# An antibody Fv against a DUF3126 family protein

The starting design is an antibody Fv that sits against the strands and acidic C-terminal end of a DUF3126 family protein from Alphaproteobacteria, mostly through its heavy chain.

Starting design: VH: QVQLVESGGGVVRPGRSLRLSCAASGFTLGDYPMNWVRQAPGKGLEWVAYIAKNGGTKYYRDSVKGRFTISRDDSKNTLYLQMNSLRTEDTAVYYCARLFYKRKSPDEMIFGLDVWGLGTTVTVSS VL: DIVMTQSPLSLSVTPGEPASISCRSSQSLLSSKGHTYLDWYLQKPGHSPQLLIYLASNRFSGVPDRFSGSGSGTEYTLKISRVEAEDVGVYYCMQSLQKPYTFGQGTKLEIK

Target: MLHHLCRRTTKRDEQVKPEEIKKLDAYLKRTFSSTDLSVRALPKQGDTAEVYKGDEFIGTLSKDTEEGELSYHLTVTILDIDLE

All structures and binding effects here are model predictions, and experiments might show otherwise. Numbering is sequential along each chain.

In CDR-H3, heavy Y101 lies against target L79, I81 and D82, while heavy R103 pairs its backbone with target F57. The target's last residue, E84, meets heavy Y50 and A52 of CDR-H2 and forms a salt bridge with light K99. Each trial is compared with the baseline, the best design so far.

## CDR-H3 and CDR-H2

Q: What does heavy R103Y do in CDR-H3?

A: It is predicted to be harmful. Arginine provides the backbone pairing with target F57, a hydrogen bond to the target T77 backbone and a salt bridge with target D82. Tyrosine only rests against target T77 and L79. Salt bridges appear elsewhere but do not compensate, suggesting that this site prefers a flexible, positive side chain.

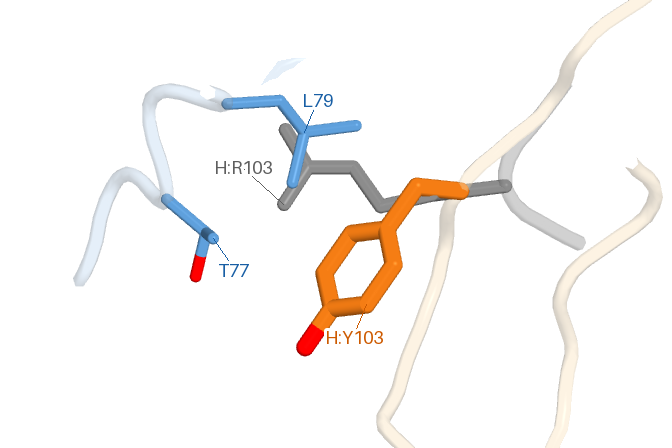
Heavy R103Y near target T77 and L79, with the old binder laid onto the new pose, the old side chain gray, the new one orange and target residues blue. Here and below, any dashes link polar atoms that lie close in one sampled model; the discussion ignores those that don't recur across predictions.

Q: How do heavy G55T, T57I and K102R fare together?

A: The modelled interaction gets weaker. Heavy T55 gains contact with target E84, but heavy I57 loses threonine's faint touch there. Heavy R102 keeps lysine's charge yet reaches only target E56, dropping target D55. No single change can be blamed.

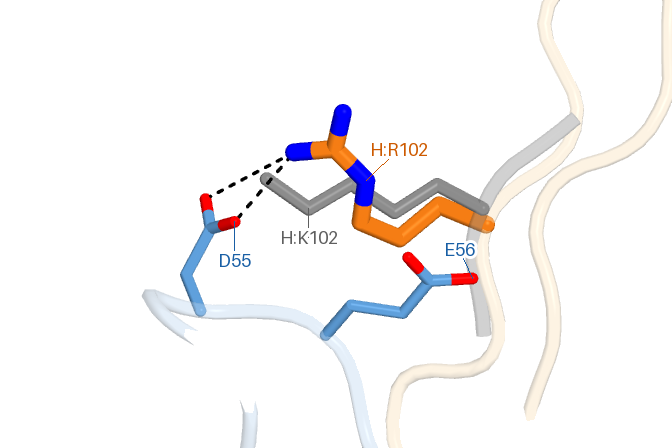
Heavy K102R beside target D55 and E56.

Q: What follows from heavy A52G in CDR-H2?

A: The modelled interface improves, and this becomes the baseline. Glycine only grazes target E84, where alanine sits against it. However, heavy P33 now meets target I81 and heavy K53 forms a salt bridge with target D82, while heavy Y101 and light K33 leave target L79. Removing the methyl group may let the target's end settle better against the loop.

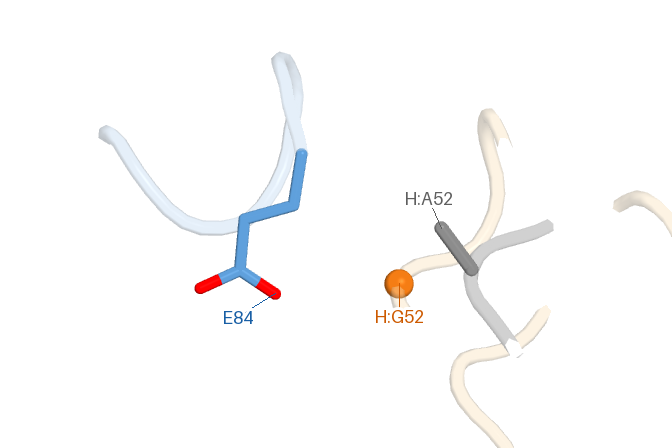
Heavy A52G beside target E84.

Q: What is the effect of heavy G52A, T57I and K102S?

A: They are expected to hurt badly. With alanine back, the contacts just gained by heavy P33 and K53 disappear. Heavy I57 lacks the backbone hydrogen bond that threonine makes to target E84 in the baseline. Heavy S102 trades a salt bridge with target D55 for a hydrogen bond to target E56. These losses may add up.

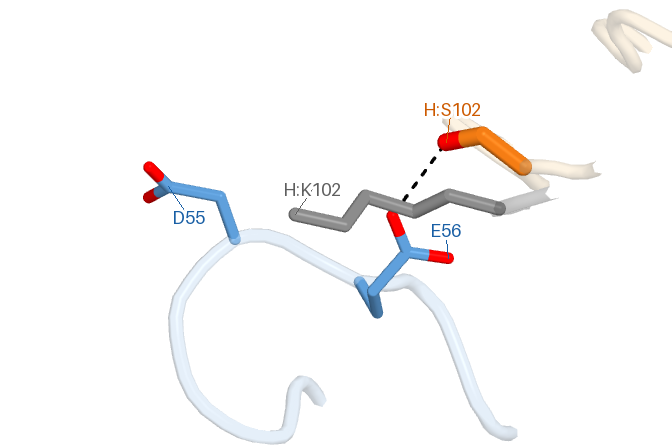
Heavy K102S with target D55 and E56.

Q: Does heavy P106Y in CDR-H3 make a difference?

A: It is predicted to be harmless, with no clear gain, so the baseline stays. Proline lies against target E50 and F57. The larger tyrosine keeps target F57, reaches target L42 and makes a backbone hydrogen bond to target E50. The contacts do not explain why this brings no benefit.

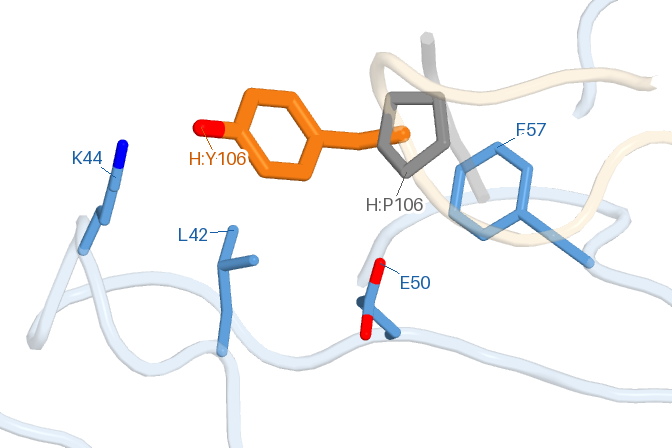
Heavy P106Y among target L42, K44, E50 and F57.

## Around the target's C-terminal end

Q: What happens with heavy G52A, N54Y and E108Q plus light Y37F?

A: The modelled interface deteriorates. Heavy N54 hydrogen-bonds to the backbone of target D82 and L83, a job suited to its small amide, whereas tyrosine finds no lasting contact. Heavy A52 again coincides with the loss of the heavy P33 and K53 contacts. The other two positions have no stable target contact before or after.

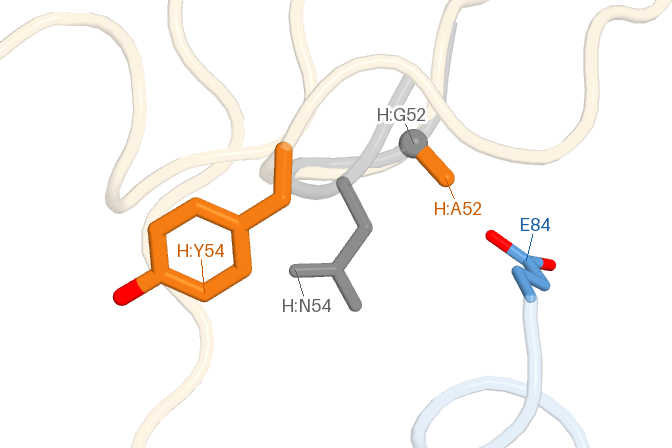
Heavy N54Y and G52A near target E84, with the old binder laid onto the new pose.

Q: How does the design respond to heavy G52A, K53V and R103Q?

A: The modelled interaction gets much weaker, and no reliable binding arrangement emerges. In the baseline, heavy K53 pairs with target D82, and heavy R103 engages target F57, T77 and L79. Removing two positive charges near an acidic surface plausibly compounds the cost of restoring alanine.

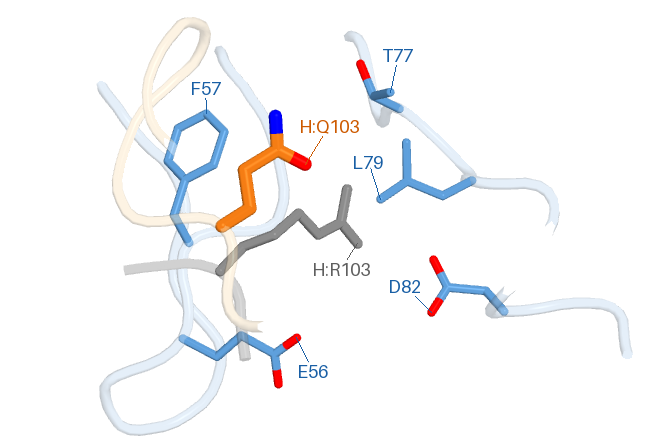
Heavy R103Q with target E56, F57, T77, L79 and D82.

Q: What about heavy T57R alone?

A: The modelled interaction is about as strong as before, and the change is not kept. Arginine preserves threonine's packing and backbone hydrogen bond with target E84 and adds a salt bridge to target D80. The cost of ordering a long side chain may cancel that gain.

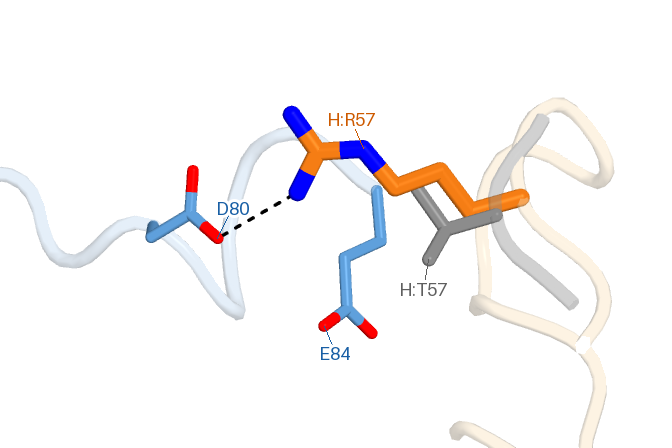
Heavy T57R beside target D80 and E84.

Q: Where do heavy Y50H, T57Y and L99A lead?

A: They are predicted to be very harmful, leaving the complex too uncertain to read. In the baseline, heavy Y50 and T57 both hydrogen-bond to target E84, and heavy L99 brushes target I81. Histidine may be too short to replace the tyrosine's bond, but this trial cannot isolate that effect.

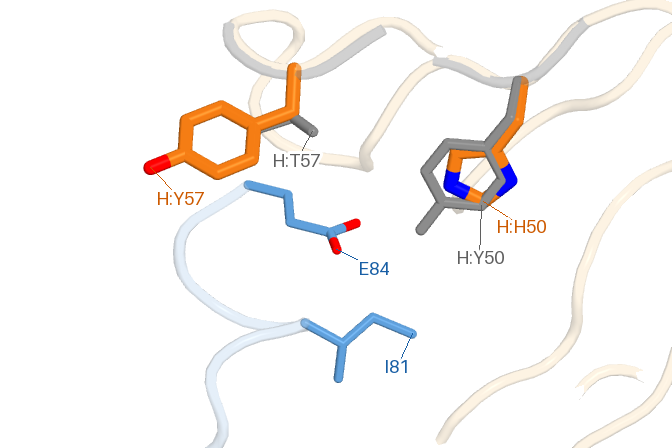
Heavy T57Y and Y50H near target I81 and E84, with the variant laid onto the earlier pose.

Q: What do heavy N54Y, R103Y and P106S do together?

A: The modelled interface deteriorates sharply, with no dependable placement of the binder. The changes replace the amide that holds the backbone of target D82 and L83, the arginine that bonds to target T77 and the proline against target F57. Disturbing both loops at once may explain the size of the drop.

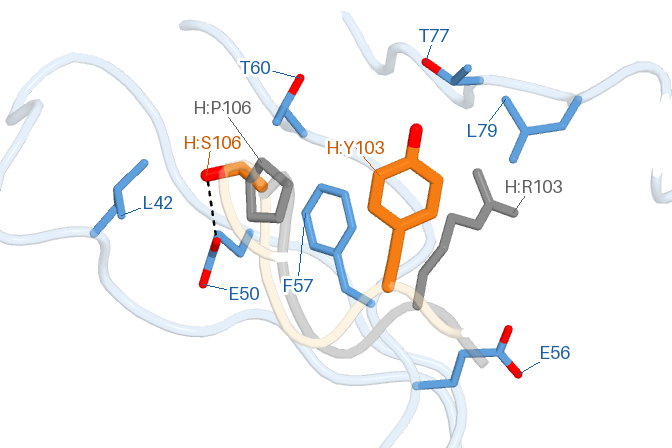
Heavy R103Y and P106S with target L42, E50, E56, F57, T60, T77 and L79.

Q: How do heavy N54Q, G55D, T57H and Y101F fare?

A: This set is expected to hurt. Heavy F101 still covers target I81 and picks up target L79, but lacks the hydroxyl to bond with target D82. Heavy Q54 loses asparagine's hydrogen bonds, and heavy G56 and H57 no longer pair with the target E84 backbone, although heavy K53 does. Heavy D55 makes no stable contact, and its charge may be unwelcome near this acidic end.

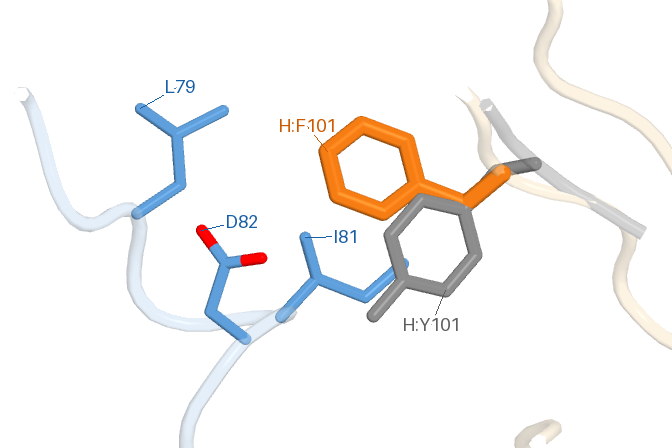
Heavy Y101F beside target L79, I81 and D82.

Q: What does heavy G52L do?

A: It is predicted to be severely harmful. Glycine just skims target E84, and with leucine the binder cannot be placed reliably. Single changes now rank glycine above alanine and far above leucine, which suggests there is little room for a side chain here.

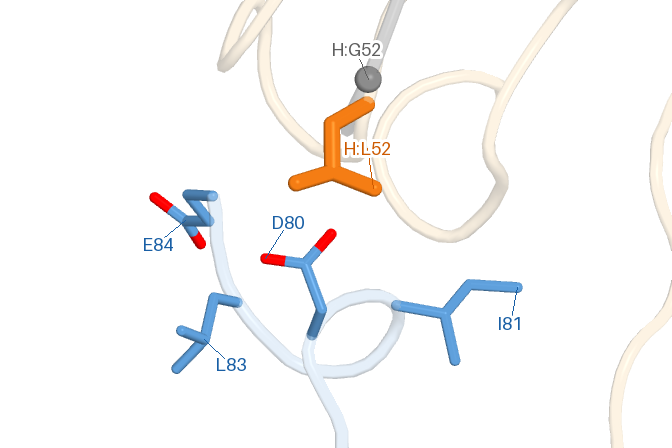
Heavy G52L with target D80, I81, L83 and E84.

Q: What comes of heavy G56Y, T57I and Y101E?

A: The modelled interaction gets far weaker, and the new contacts are uncertain. Heavy G56 and T57 both bond to the target E84 backbone in the baseline. Heavy Y101E swaps a ring covering target I81 for a negative charge that could repel target D82, a plausible but unproven cause.

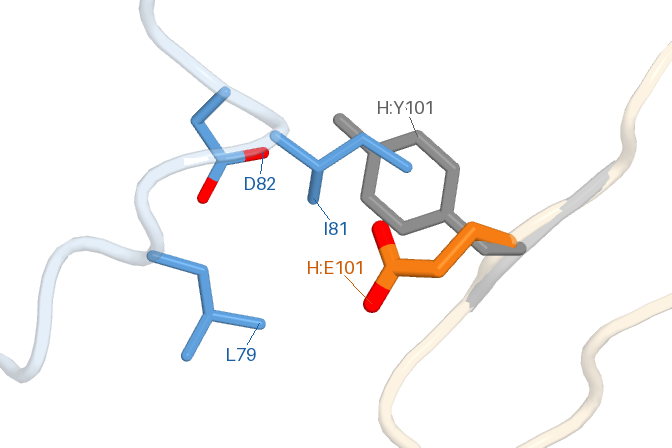
Heavy Y101E near target L79, I81 and D82, with the variant laid onto the earlier pose.

## CDR-H1, CDR-L1 and the neighbouring loops

Q: What is the result of heavy P33F, T57I and R103K?

A: The combination is predicted to be neutral and is not carried forward. Heavy F33, in CDR-H1, extends proline's contact with target I81 to target E84. Heavy K103 keeps arginine's contacts and gains a salt bridge with target D82 as heavy K53 loses its own. Heavy I57 gives up a backbone bond to target E84, so gains and losses may balance.

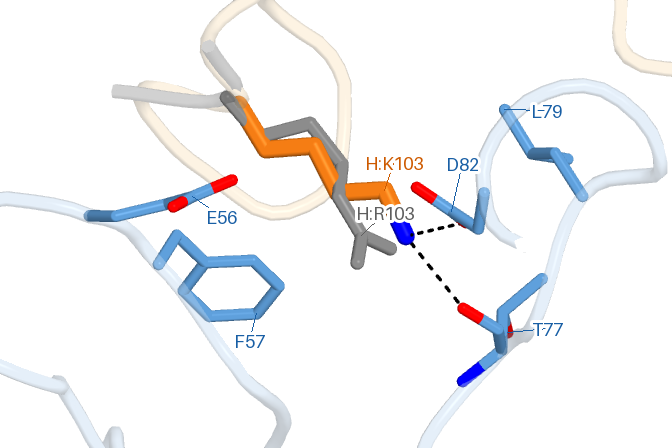
Heavy R103K with target E56, F57, T77, L79 and D82.

Q: How do heavy R103K and P106Y fare with light K33Q?

A: The modelled interaction gets stronger, and all three enter the baseline. Heavy K103 keeps the bonds to target F57 and T77 and again takes over the target D82 salt bridge from heavy K53. Heavy Y106 adds target L42 and a backbone bond to target E50. Light Q33, in CDR-L1, settles against target T77 and L79, where lysine has no lasting contact. Heavy G56 loses its bond to target E84. Since heavy P106Y alone is neutral, the gain probably needs at least one of its partners.

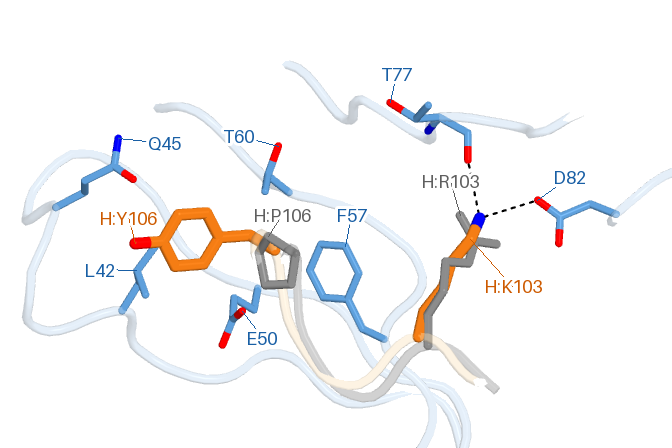
Heavy R103K and P106Y with target L42, Q45, E50, F57, T60, T77 and D82.

Q: What happens with heavy P33H, G56Y, K102M and I110L?

A: They are expected to help, and all four are kept. Where proline only brushes target I81 and E84, heavy H33 presses against both and hydrogen-bonds to the target I81 backbone, as a polar ring can. Heavy M102 gives up the salt bridge with target D55 but lies along target D55 and E56. Heavy K53 and N54 gain backbone bonds to target E84. Heavy positions 56 and 110 have no stable target contact before or after, and the credit belongs to the set.

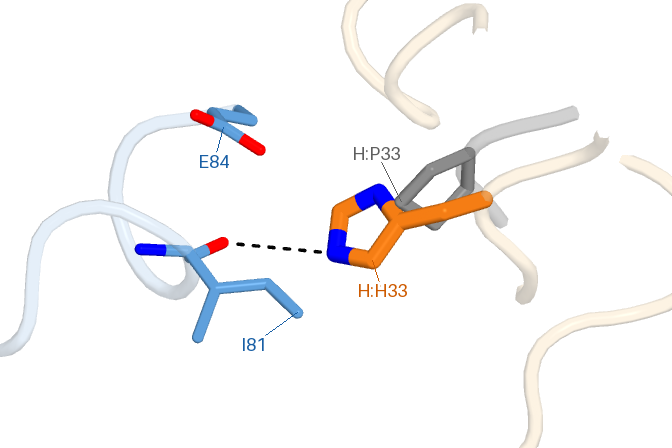
Heavy P33H beside target I81 and E84.

## The whole interface

The best design carries heavy P33H, A52G, G56Y, K102M, R103K, P106Y and I110L with light K33Q. Its modelled interface is far better than the starting one and is predicted with confidence.

Final design: VH: QVQLVESGGGVVRPGRSLRLSCAASGFTLGDYHMNWVRQAPGKGLEWVAYIGKNGYTKYYRDSVKGRFTISRDDSKNTLYLQMNSLRTEDTAVYYCARLFYMKKSYDEMLFGLDVWGLGTTVTVSS VL: DIVMTQSPLSLSVTPGEPASISCRSSQSLLSSQGHTYLDWYLQKPGHSPQLLIYLASNRFSGVPDRFSGSGSGTEYTLKISRVEAEDVGVYYCMQSLQKPYTFGQGTKLEIK

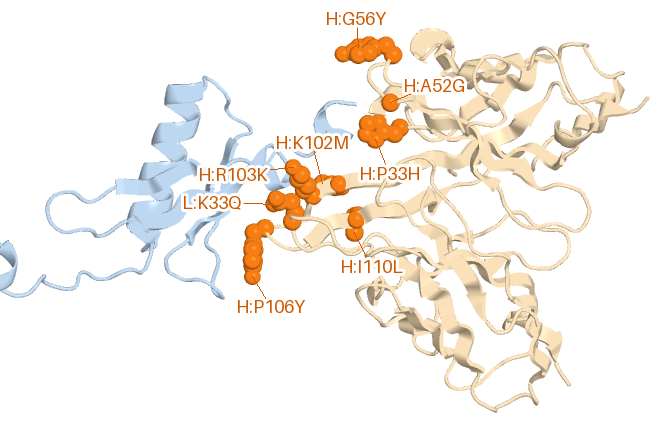
The final complex, with the target pale blue, the binder pale orange and side chains that differ from the start as orange spheres.

At the target's C-terminal end, the predictions favor a close, polar fit. Glycine at heavy 52 appears to make room, and it is the only change predicted to help on its own. Heavy Y50 and Y59 hydrogen-bond to target E84, light K99 pairs with its charge, and heavy N54 holds the nearby backbone. The rings of heavy H33, Y101 and F111 surround target I81, with heavy Y101 also bonding to target D82.

Along the strands and adjoining loop, they favor lysine or arginine at heavy 103, within reach of target F57, T77 and D82. Heavy M102, heavy Y106 and light Q33 supply further packing, though their predicted benefit appears only in combinations.

They disfavor alanine or leucine at heavy 52 and tyrosine at heavy 103. Every set that replaces heavy Y50, N54 or Y101 is also predicted to be harmful. An added contact or salt bridge, as with heavy P106Y or T57R alone, is not enough to expect stronger binding.